# Shaping a minibinder against an LprI-like domain

The target is a lysozyme inhibitor LprI-like N-terminal domain-containing protein from Erwiniaceae; the sequence may cover only one domain. Its binding site combines helical surfaces with neighboring loops.

Target sequence: MKKIVLLAMVASLYQVSAFAKDDCNNATSDAEINACYKASKADAEKQLNQEYGNAKKRIDAEYSASPADLQSYTSTLTESQRGWLKYRDGQCNLESFMAEKGTITHDTLTDKCVARIDLDRVEQLKAIPYE

Starting binder, 83 residues: MSPKLQEILAKLAKVQDEFDEIFRYQILNESDGESLKRQGAPQSEIEKAENAAAFYLSILRFIAAIRVPLKAQRAEAEAEDSQ

Computed backbone of the complex, before any changes:
């Protein structure tokens, strides 16, 4: 009975540990919540940079025989990414506006917004180049 | 610093503490709702978390509104103290 109860409790703990790490609902203090969303932003930034590089490689492969098309597509992607970054900055300023600048809550709102918008952009970049 | 400005700053500090506390409840319920969706939980459980997050968001909006006139009063008192 004791050994069976211990195994069930350990298995229950392992099931909780197996949940997705991008969930911040296990954080309970302001500092833990802030750290979780800061990490979420860092992971999203890494994915964004990786997928932007992957998209450039796919463009290169698709247009390798046409240097003019390669240059034009790459230039268009660069300008699209610059415009998207301006959108992201403005949108996240709007989403964090309710919180006072310089507070942990403002930083958390900003990081949460950046992480979300970055991951949305990653999905868009995965489709490049369009056929 | 004048007693008037001290009182306004104390009120703003209290409002900030309340905002941060309510934000904690709001964001944790929002995160719970998102986690429940990814797990395929029953719609009723998702809605409980989303409704709680929406309730706390409405309180945050109220606190943010109270903060506006206090900031104006702070600016006025700071100008008076710096004459």
């Amino acid at each position: 009975m004791k050994k069976i109860v211990l195994l069930a409790m350990v298995a229950s703990l392992y099931q909780v540990s197996a949940f997705a790490k991008d969930d911040c609902n296990n954080a309970t203090s302001d500092a833990e919540i802030n750290a979780c969303y800061k990490a979420s932003k860092a992971d999203a930034e890494k994915q964004l940079n990786q997928e932007y590089g992957n998209a450039k490689k796919r463009i290169d492969a698709e247009y390798s025989a046409s240097p003019a098309d390669l240059q034009s597509y790459t230039s268009t992607l660069t300008e699209s990414q610059r415009g998207w970054l301006k959108y992201r900055d403005g949108q996240c300023n709007l989403e964090s506006f309710m919180a006072e600048k310089g507070t942990i809550t403002h930083d958390t709102l900003t990081d949460k917004c950046v992480a979300r918008i970055d991951l949305d952009r990653v999905e868009q970049l995965k489709a490049i180049p369009y056929e | 610093m004048s007693p008037k400005l001290q009182e306004i700053l104390a009120k703003l500090a209290k409002v900030q503490d309340e905002f941060d506390e309510i934000f904690r409840y709001q964001i944790l319920n929002e995160s719970d709702g998102e986690s429940l969706k990814r797990q395929g939980a029953p719609q009723s459980e998702i809605e409980k978390a989303e409704n709680a997050a929406a309730f706390y968001l409405s309180i945050l909006r109220f606190i943010a509104a109270i903060r506006v006139p206090l900031k104006a009063q702070r600016a006025e008192a700071e100008a008076e103290d710096s004459q």

The structures here are computed, so read every effect on binding as a prediction, not a measurement. The starting design is the first running best. Target residues are labelled as such; all others belong to the binder.

## Variant 1

What do p.Leu60Val and p.Arg61Ala do in helix 2?

Result: Predicted binding is greatly reduced, and no reliable complex emerges. Both original residues only graze target Met98, so their contacts hardly explain the loss. Shortening them may disturb the binder's own packing.

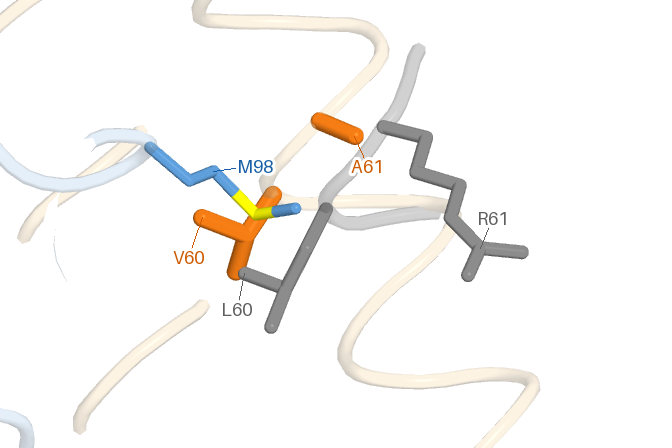
p.Leu60Val and p.Arg61Ala overlaid on the earlier pose near target Met98, with old side chains gray, new ones orange and target residues blue. Dashes in these pictures mark polar contacts in a single prediction; only those that persist from model to model count as bonds in the text.

## Variant 2

How does the binder fare with p.Lys4Arg, p.Gln26Trp and p.Asp32Lys in helix 1?

Result: Predicted binding is improved, and this becomes the running best. Gln26 had no stable contact, whereas Trp26 rests against target Leu109, plausibly burying more hydrophobic surface. Lys32 gives up Asp32's hydrogen bond to target Asn25, and position 4 stays off the interface. Elsewhere, Glu34 gains a salt bridge to target Lys112, while Arg38 loses one to target Asp23. No single swap can claim the gain.

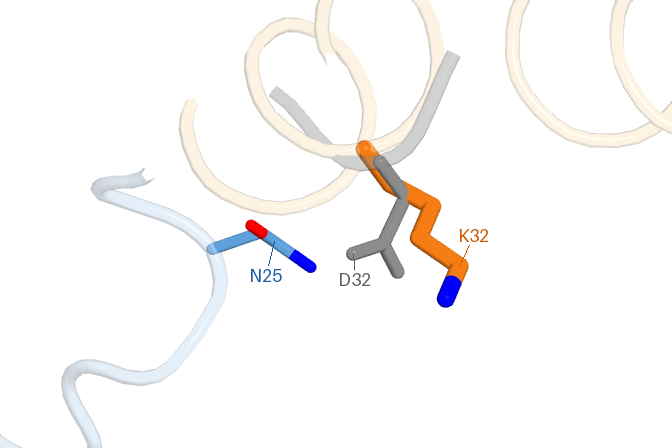
p.Asp32Lys beside target Asn25.

## Variant 3

What follows from p.Asp20His, p.Phe23Gln and p.Trp26Leu?

Result: The calculation strongly disfavors them and finds no dependable pose. In the running best, Asp20 touches target Thr105, Phe23 covers target Thr105, Thr108 and Leu109, and Trp26 also meets that leucine. Removing two aromatic rings probably strips away much of helix 1's hydrophobic contact.

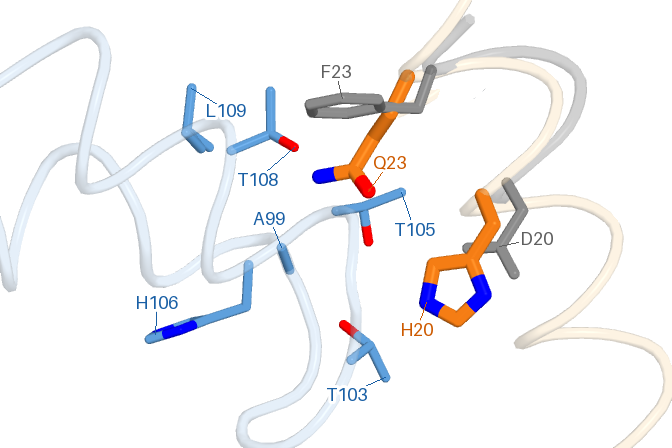
p.Phe23Gln and p.Asp20His overlaid on the earlier pose near target Thr105, Thr108 and Leu109.

## Variant 4

Are p.Arg38Thr, p.Leu57Ala and p.Lys71Arg favored?

Result: No, predicted binding is reduced. The shorter Thr38 and Ala57 lose their predecessors' contacts with target Asp22 and Met98, respectively. Arg71 keeps the salt bridge to target Glu100, but Arg67 loses its own, and Glu34 parts from target Lys112. Several modest losses may add up.

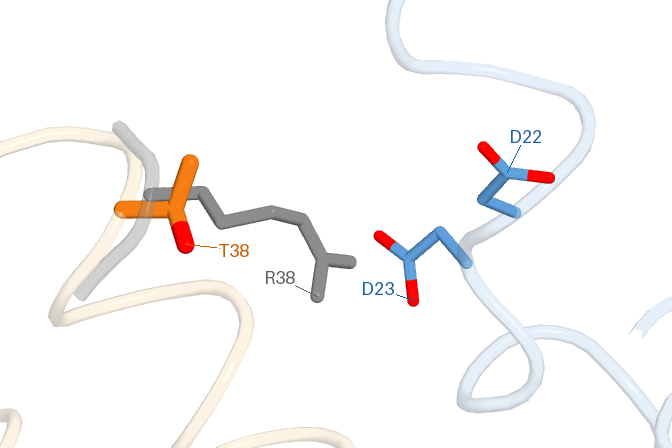
p.Arg38Thr near target Asp22 and Asp23.

## Variant 5

What happens with p.Asp20Glu in helix 1 and p.Ser58Pro in helix 2?

Result: The pair is favored by the calculation and joins the running best. Glu20 still touches target Thr105 but approaches the like charge of target Asp30, normally a cost. Position 58 makes no stable contact either way. Meanwhile Phe19, Ser31 and Ala64 gain contacts with target Thr105, Cys24 and Met98, respectively, so the benefit may come from a subtly different fit.

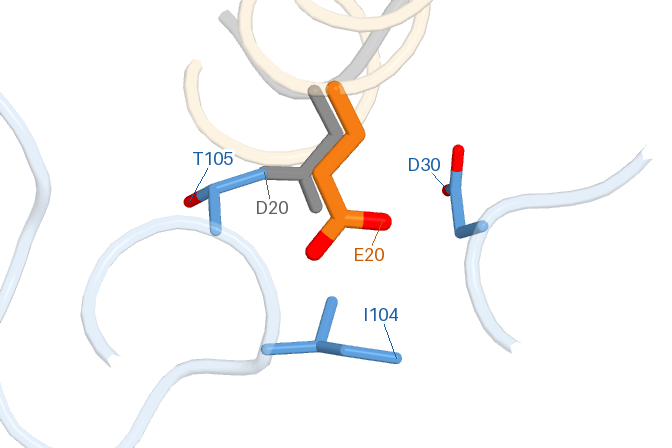
p.Asp20Glu among target Asp30, Ile104 and Thr105.

## Variant 6

Do p.Lys11Gln, p.Ile63Leu and p.Asp81Glu make a difference?

Result: Predicted binding is essentially unchanged, and the swaps are not kept. None of these positions, one in helix 1 and two in helix 2, engages the target before or after, which fits the neutral outcome.

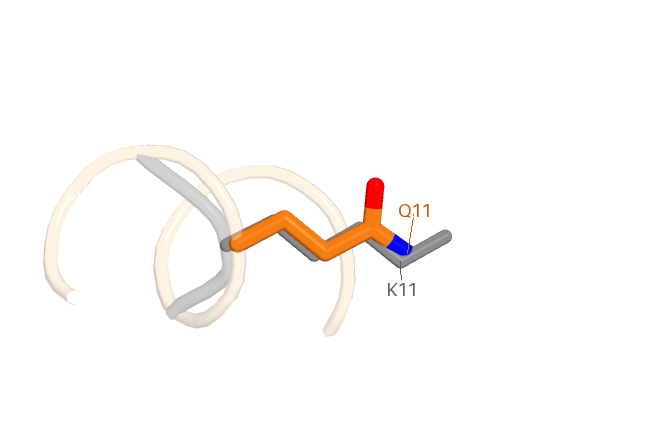
p.Lys11Gln, with no target residue near enough to draw.

## Variant 7

What comes of p.Phe19Tyr with p.Phe23Asn?

Result: Predicted binding is sharply reduced. Tyr19 retains target Met98 and Ala99 but loses target Thr105. Asn23 still reaches target Thr105 and Leu109, though no longer target Thr108. A small polar amide is probably a poor substitute for a ring over this leucine and the threonine methyl groups, although tyrosine's added hydroxyl may contribute too.

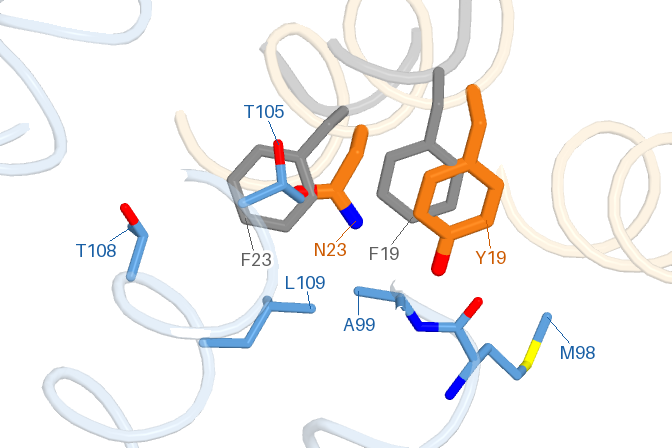
p.Phe19Tyr and p.Phe23Asn against target Met98, Ala99, Thr105, Thr108 and Leu109.

## Variant 8

How does helix 1 respond to p.Glu20Tyr, p.Arg24Gln and p.Leu28Asn?

Result: This variant is heavily disfavored by the calculation. Tyr20 touches target Thr105 without the charge repulsion. However, neutral Gln24 trades arginine's salt bridge to target Asp30 and contact with target Ile33 for a hydrogen bond to the target Thr28 backbone. Asn28 only brushes target Asn25 and Ile33, where leucine sat snugly. These losses probably outweigh any relief.

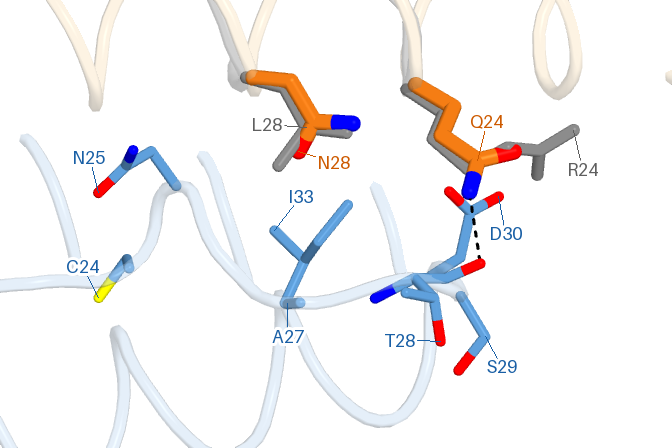
p.Leu28Asn and p.Arg24Gln near target Asn25, Thr28, Asp30 and Ile33.

## Variant 9

What is the effect of p.Tyr25Pro, p.Ser44Ala and p.Pro69Lys?

Result: Predicted binding is improved, so all three enter the running best. The contacts do not explain why: none of these positions engages the target, and Glu30 even loses its salt bridge to target Lys112. Proline tends to bend helices, so adding one to helix 1 and removing one from helix 2 might adjust the binder's shape.

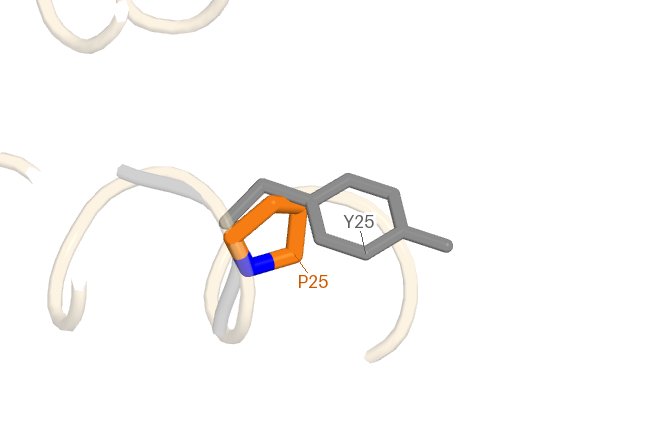
p.Tyr25Pro, with no target residue within drawing range.

## Variant 10

Where do p.Glu20Asp, p.Glu21Ala and p.Trp26Gln lead?

Result: They leave predicted binding greatly reduced. Asp20 adds a hydrogen bond to target Thr105 but remains near target Asp30, and position 21 stays uninvolved. Gln26 loses the contacts tryptophan now makes with both target Met98 and Leu109. That missing ring is a likely cause, though Arg38 also loses its restored salt bridge to target Asp23.

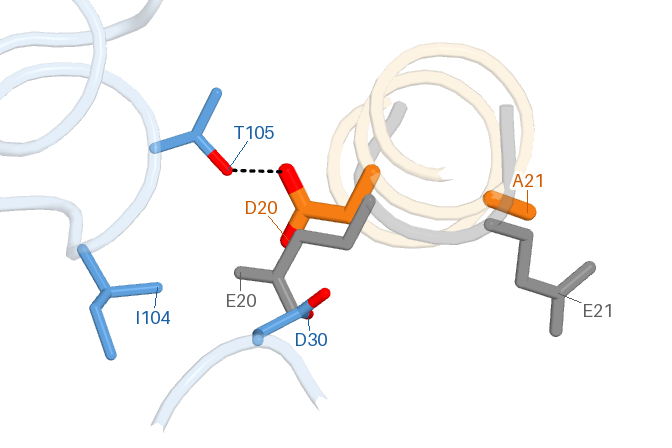
p.Glu20Asp and p.Glu21Ala near target Asp30, Ile104 and Thr105.

## Variant 11

How do p.Ile27Leu and p.Glu34Arg compare with the running best?

Result: The calculation strongly disfavors the pair. Leu27 meets target Ile33, Tyr37 and Lys112 just as isoleucine did. Arg34, however, replaces a salt bridge to target Lys112 with a positive charge beside target Lys112 and Arg116. Repulsion is the likelier explanation, though the swaps are not tested separately.

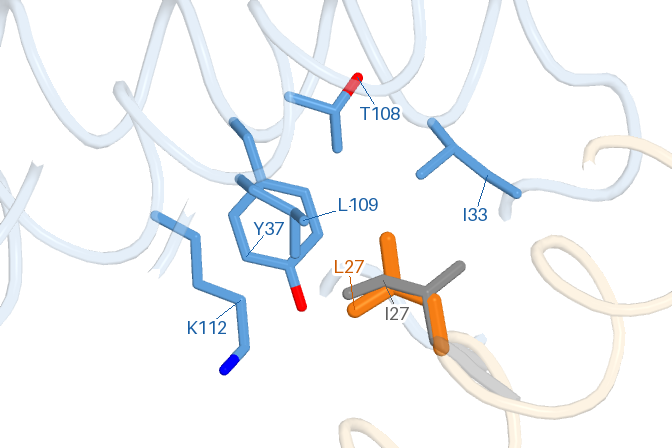
p.Ile27Leu against target Ile33, Tyr37 and Lys112.

## Variant 12

What changes with p.Glu20Ser and p.Arg67Glu?

Result: Predicted binding is much reduced. Ser20 removes the repulsion with target Asp30 but hardly reaches the surface. In helix 2, Arg67 hydrogen-bonded to the target Met98 backbone and paired with target Glu100. Glu67 does neither and sets acid against acid, which probably accounts for much of the loss.

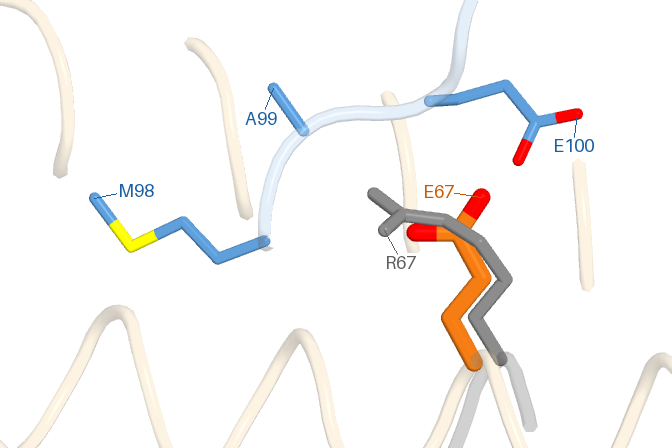
p.Arg67Glu facing target Met98, Ala99 and Glu100.

## Variant 13

What if p.Glu20Tyr comes with p.Arg24His?

Result: This pairing is strongly disfavored by the calculation. Tyr20 again lies against target Thr105. His24 hydrogen-bonds to target Asp30, but histidine is shorter than arginine and mostly neutral, and the salt bridge disappears. Variant 8 also loses this bridge, suggesting it matters; yet both carry Tyr20, whose bulk could be responsible instead.

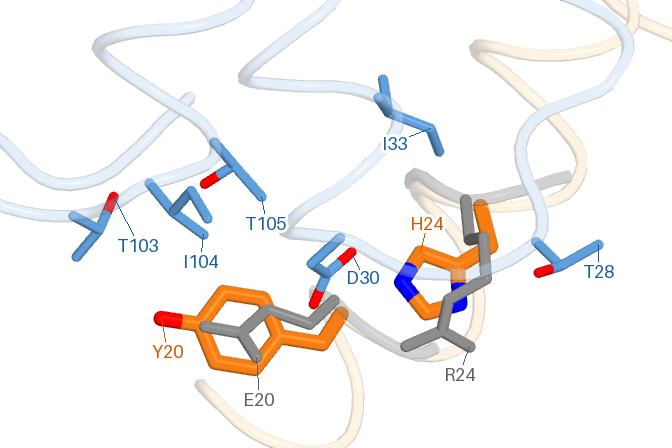
p.Arg24His and p.Glu20Tyr near target Asp30, Ile33 and Thr105.

## Variant 14

How do p.Gln16Arg, p.Leu57Trp and p.Arg67Phe perform together?

Result: Predicted binding is reduced by a wide margin. Position 16 switches from touching target Thr103 to a salt bridge with target Glu100, and Trp57 keeps leucine's contact with target Met98. But Phe67 makes none of arginine's contacts, Lys71 loses target Glu100, and Trp26 loses target Met98. The new bridge from helix 1 apparently cannot compensate.

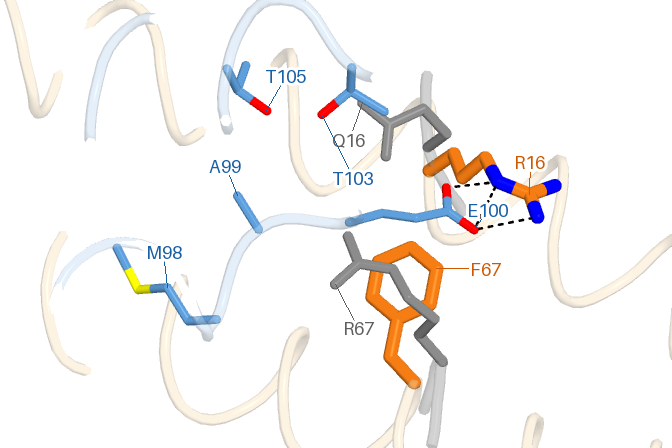
p.Gln16Arg and p.Arg67Phe around target Met98, Glu100 and Thr103.

## Variant 15

What do p.Leu28Pro, p.Glu34Lys and p.Arg38Val bring?

Result: The calculation heavily disfavors them, yielding no trustworthy complex. Leu28 had nestled against target Asn25 and Ile33, while Glu34 and Arg38 formed salt bridges to target Lys112 and Asp23. Neither replacement can make its predecessor's bridge, and another proline may distort helix 1.

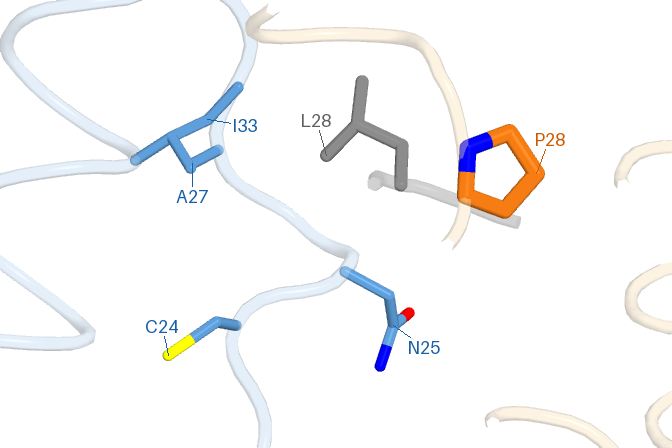
p.Leu28Pro overlaid on the earlier pose beside target Asn25 and Ile33.

## Variant 16

What is the outcome of p.Glu20Asp, p.Ser31Ala and p.Lys69Pro?

Result: Predicted binding is reduced. Ala31 still touches target Cys24 and Asn25 but loses serine's hydrogen bonds to their backbone and to target Tyr37. Asp20 only skims target Thr105, and position 69 remains off the interface. The missing hydroxyl is a plausible cause, though the other two swaps also undo parts of earlier favored variants.

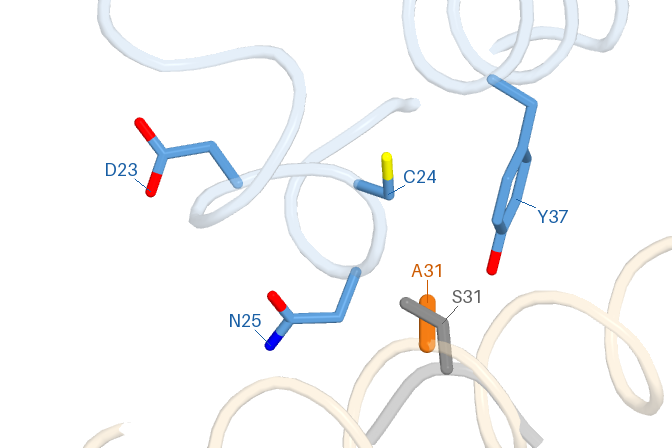
p.Ser31Ala among target Cys24, Asn25 and Tyr37.

## Variant 17

How does the design fare with p.Phe23Gln, p.Arg24Lys and p.Glu30Ala?

Result: No convincing pose is found, and predicted binding is greatly reduced. Glu30 had no stable contact to lose. Lysine keeps the charge with which Arg24 paired with target Asp30, though with less reach. Suspicion falls mainly on losing Phe23's cover of target Thr105, Thr108 and Leu109, as in variants 3 and 7.

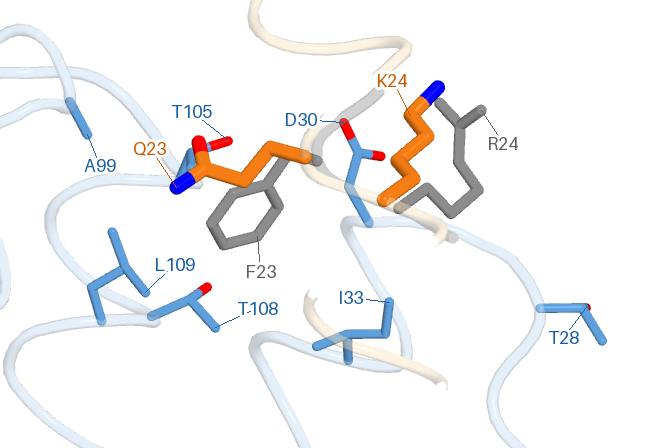
p.Phe23Gln and p.Arg24Lys overlaid on the earlier pose near target Asp30, Thr105, Thr108 and Leu109.

## Variant 18

What happens under p.Ile27Arg, p.Leu28His and p.Arg38Tyr?

Result: These swaps are strongly disfavored by the calculation, which cannot place the binder with confidence. Ile27 and Leu28 had jointly covered target Ile33, a surface ill suited to polar replacements. Arg27 could also repel target Lys112, and Tyr38 lacks the charge to pair with target Asp23.

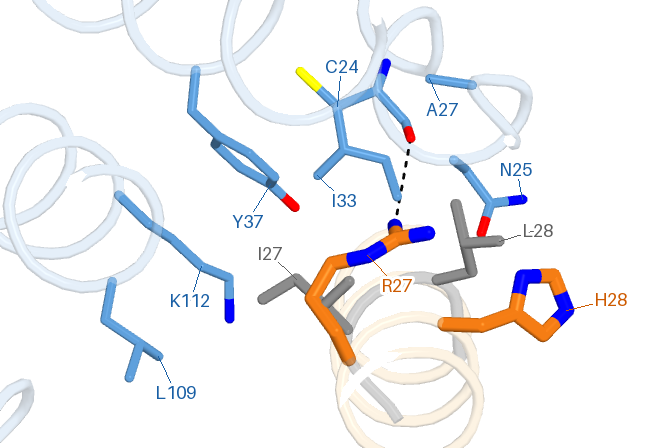
p.Ile27Arg and p.Leu28His overlaid on the earlier pose near target Asn25, Ile33, Tyr37 and Lys112.

## Variant 19

What do p.Ile27Asp and p.Ser31His do?

Result: Predicted binding is sharply reduced. Asp27 gains a hydrogen bond to target Tyr37 and a salt bridge to target Lys112, but Glu34 loses its bridge, and both positions 27 and 28 leave target Ile33. The bulkier His31 hydrogen-bonds to target Asn25 in place of serine's wider network. The new polar bonds seemingly cannot repay the lost hydrophobic packing and close fit.

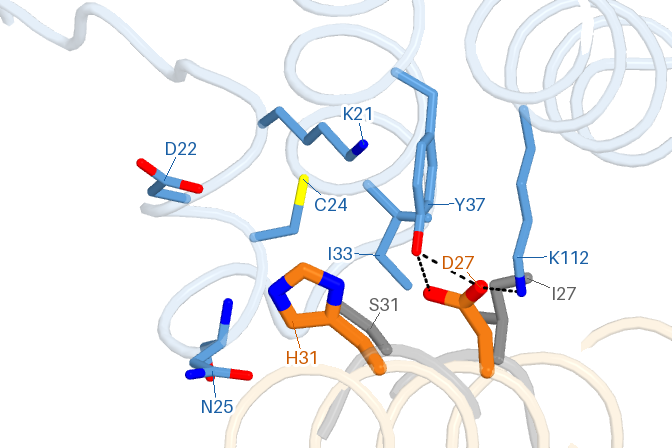
p.Ser31His and p.Ile27Asp near target Cys24, Asn25, Ile33, Tyr37 and Lys112.

## The overall best design

Variant 9 is the overall best, carrying its own swaps and those of variants 2 and 5. Its predicted binding is greatly improved over the start, and its interface is modelled with confidence.

Final sequence: MSPRLQEILAKLAKVQDEFEEIFRPWILNESKGESLKRQGAPQAEIEKAENAAAFYLPILRFIAAIRVKLKAQRAEAEAEDSQ

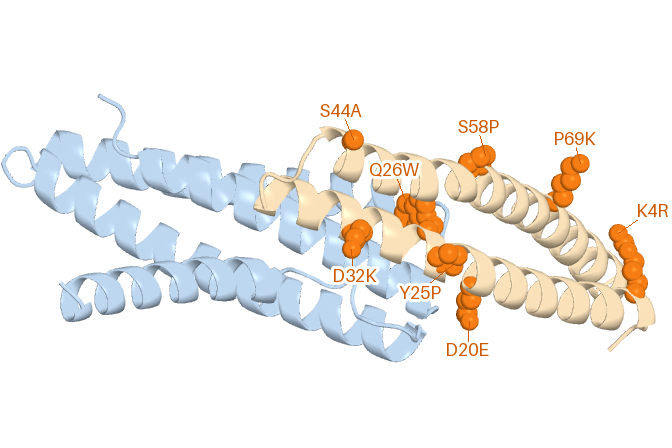
The whole final complex, with the target pale blue, the binder pale orange and side chains that differ from the start as orange spheres.

## What this target wants

Because every variant combines swaps, preferences at single positions are inferences.

The predictions favor a hydrophobic stripe along helix 1. Aromatic Phe19, Phe23 and Trp26 together cover target Met98, Ala99, Thr105, Thr108 and Leu109. Aliphatic Ile27 and Leu28 cover target Ile33, with Ile27 also reaching target Tyr37. From helix 2, Leu57 and Leu60 close in on target Met98.

Around this stripe, the predictions favor complementary charges: Arg24 for target Asp30, Arg38 for target Asp23, Arg67 and Lys71 for target Glu100, and Glu34 for target Lys112. Position 31 appears to suit a small hydroxyl-bearing residue that bonds to the target Cys24–Asn25 backbone and target Tyr37. Glu20 is tolerated despite its acidic neighbor.

The calculations argue against polar replacements at 23, 26, 27 and 28, charge reversals at 34 and 67, and trading hydrophobic cover for extra polar bonds. Positions off the interface also deserve attention, since changing them can shift predicted binding.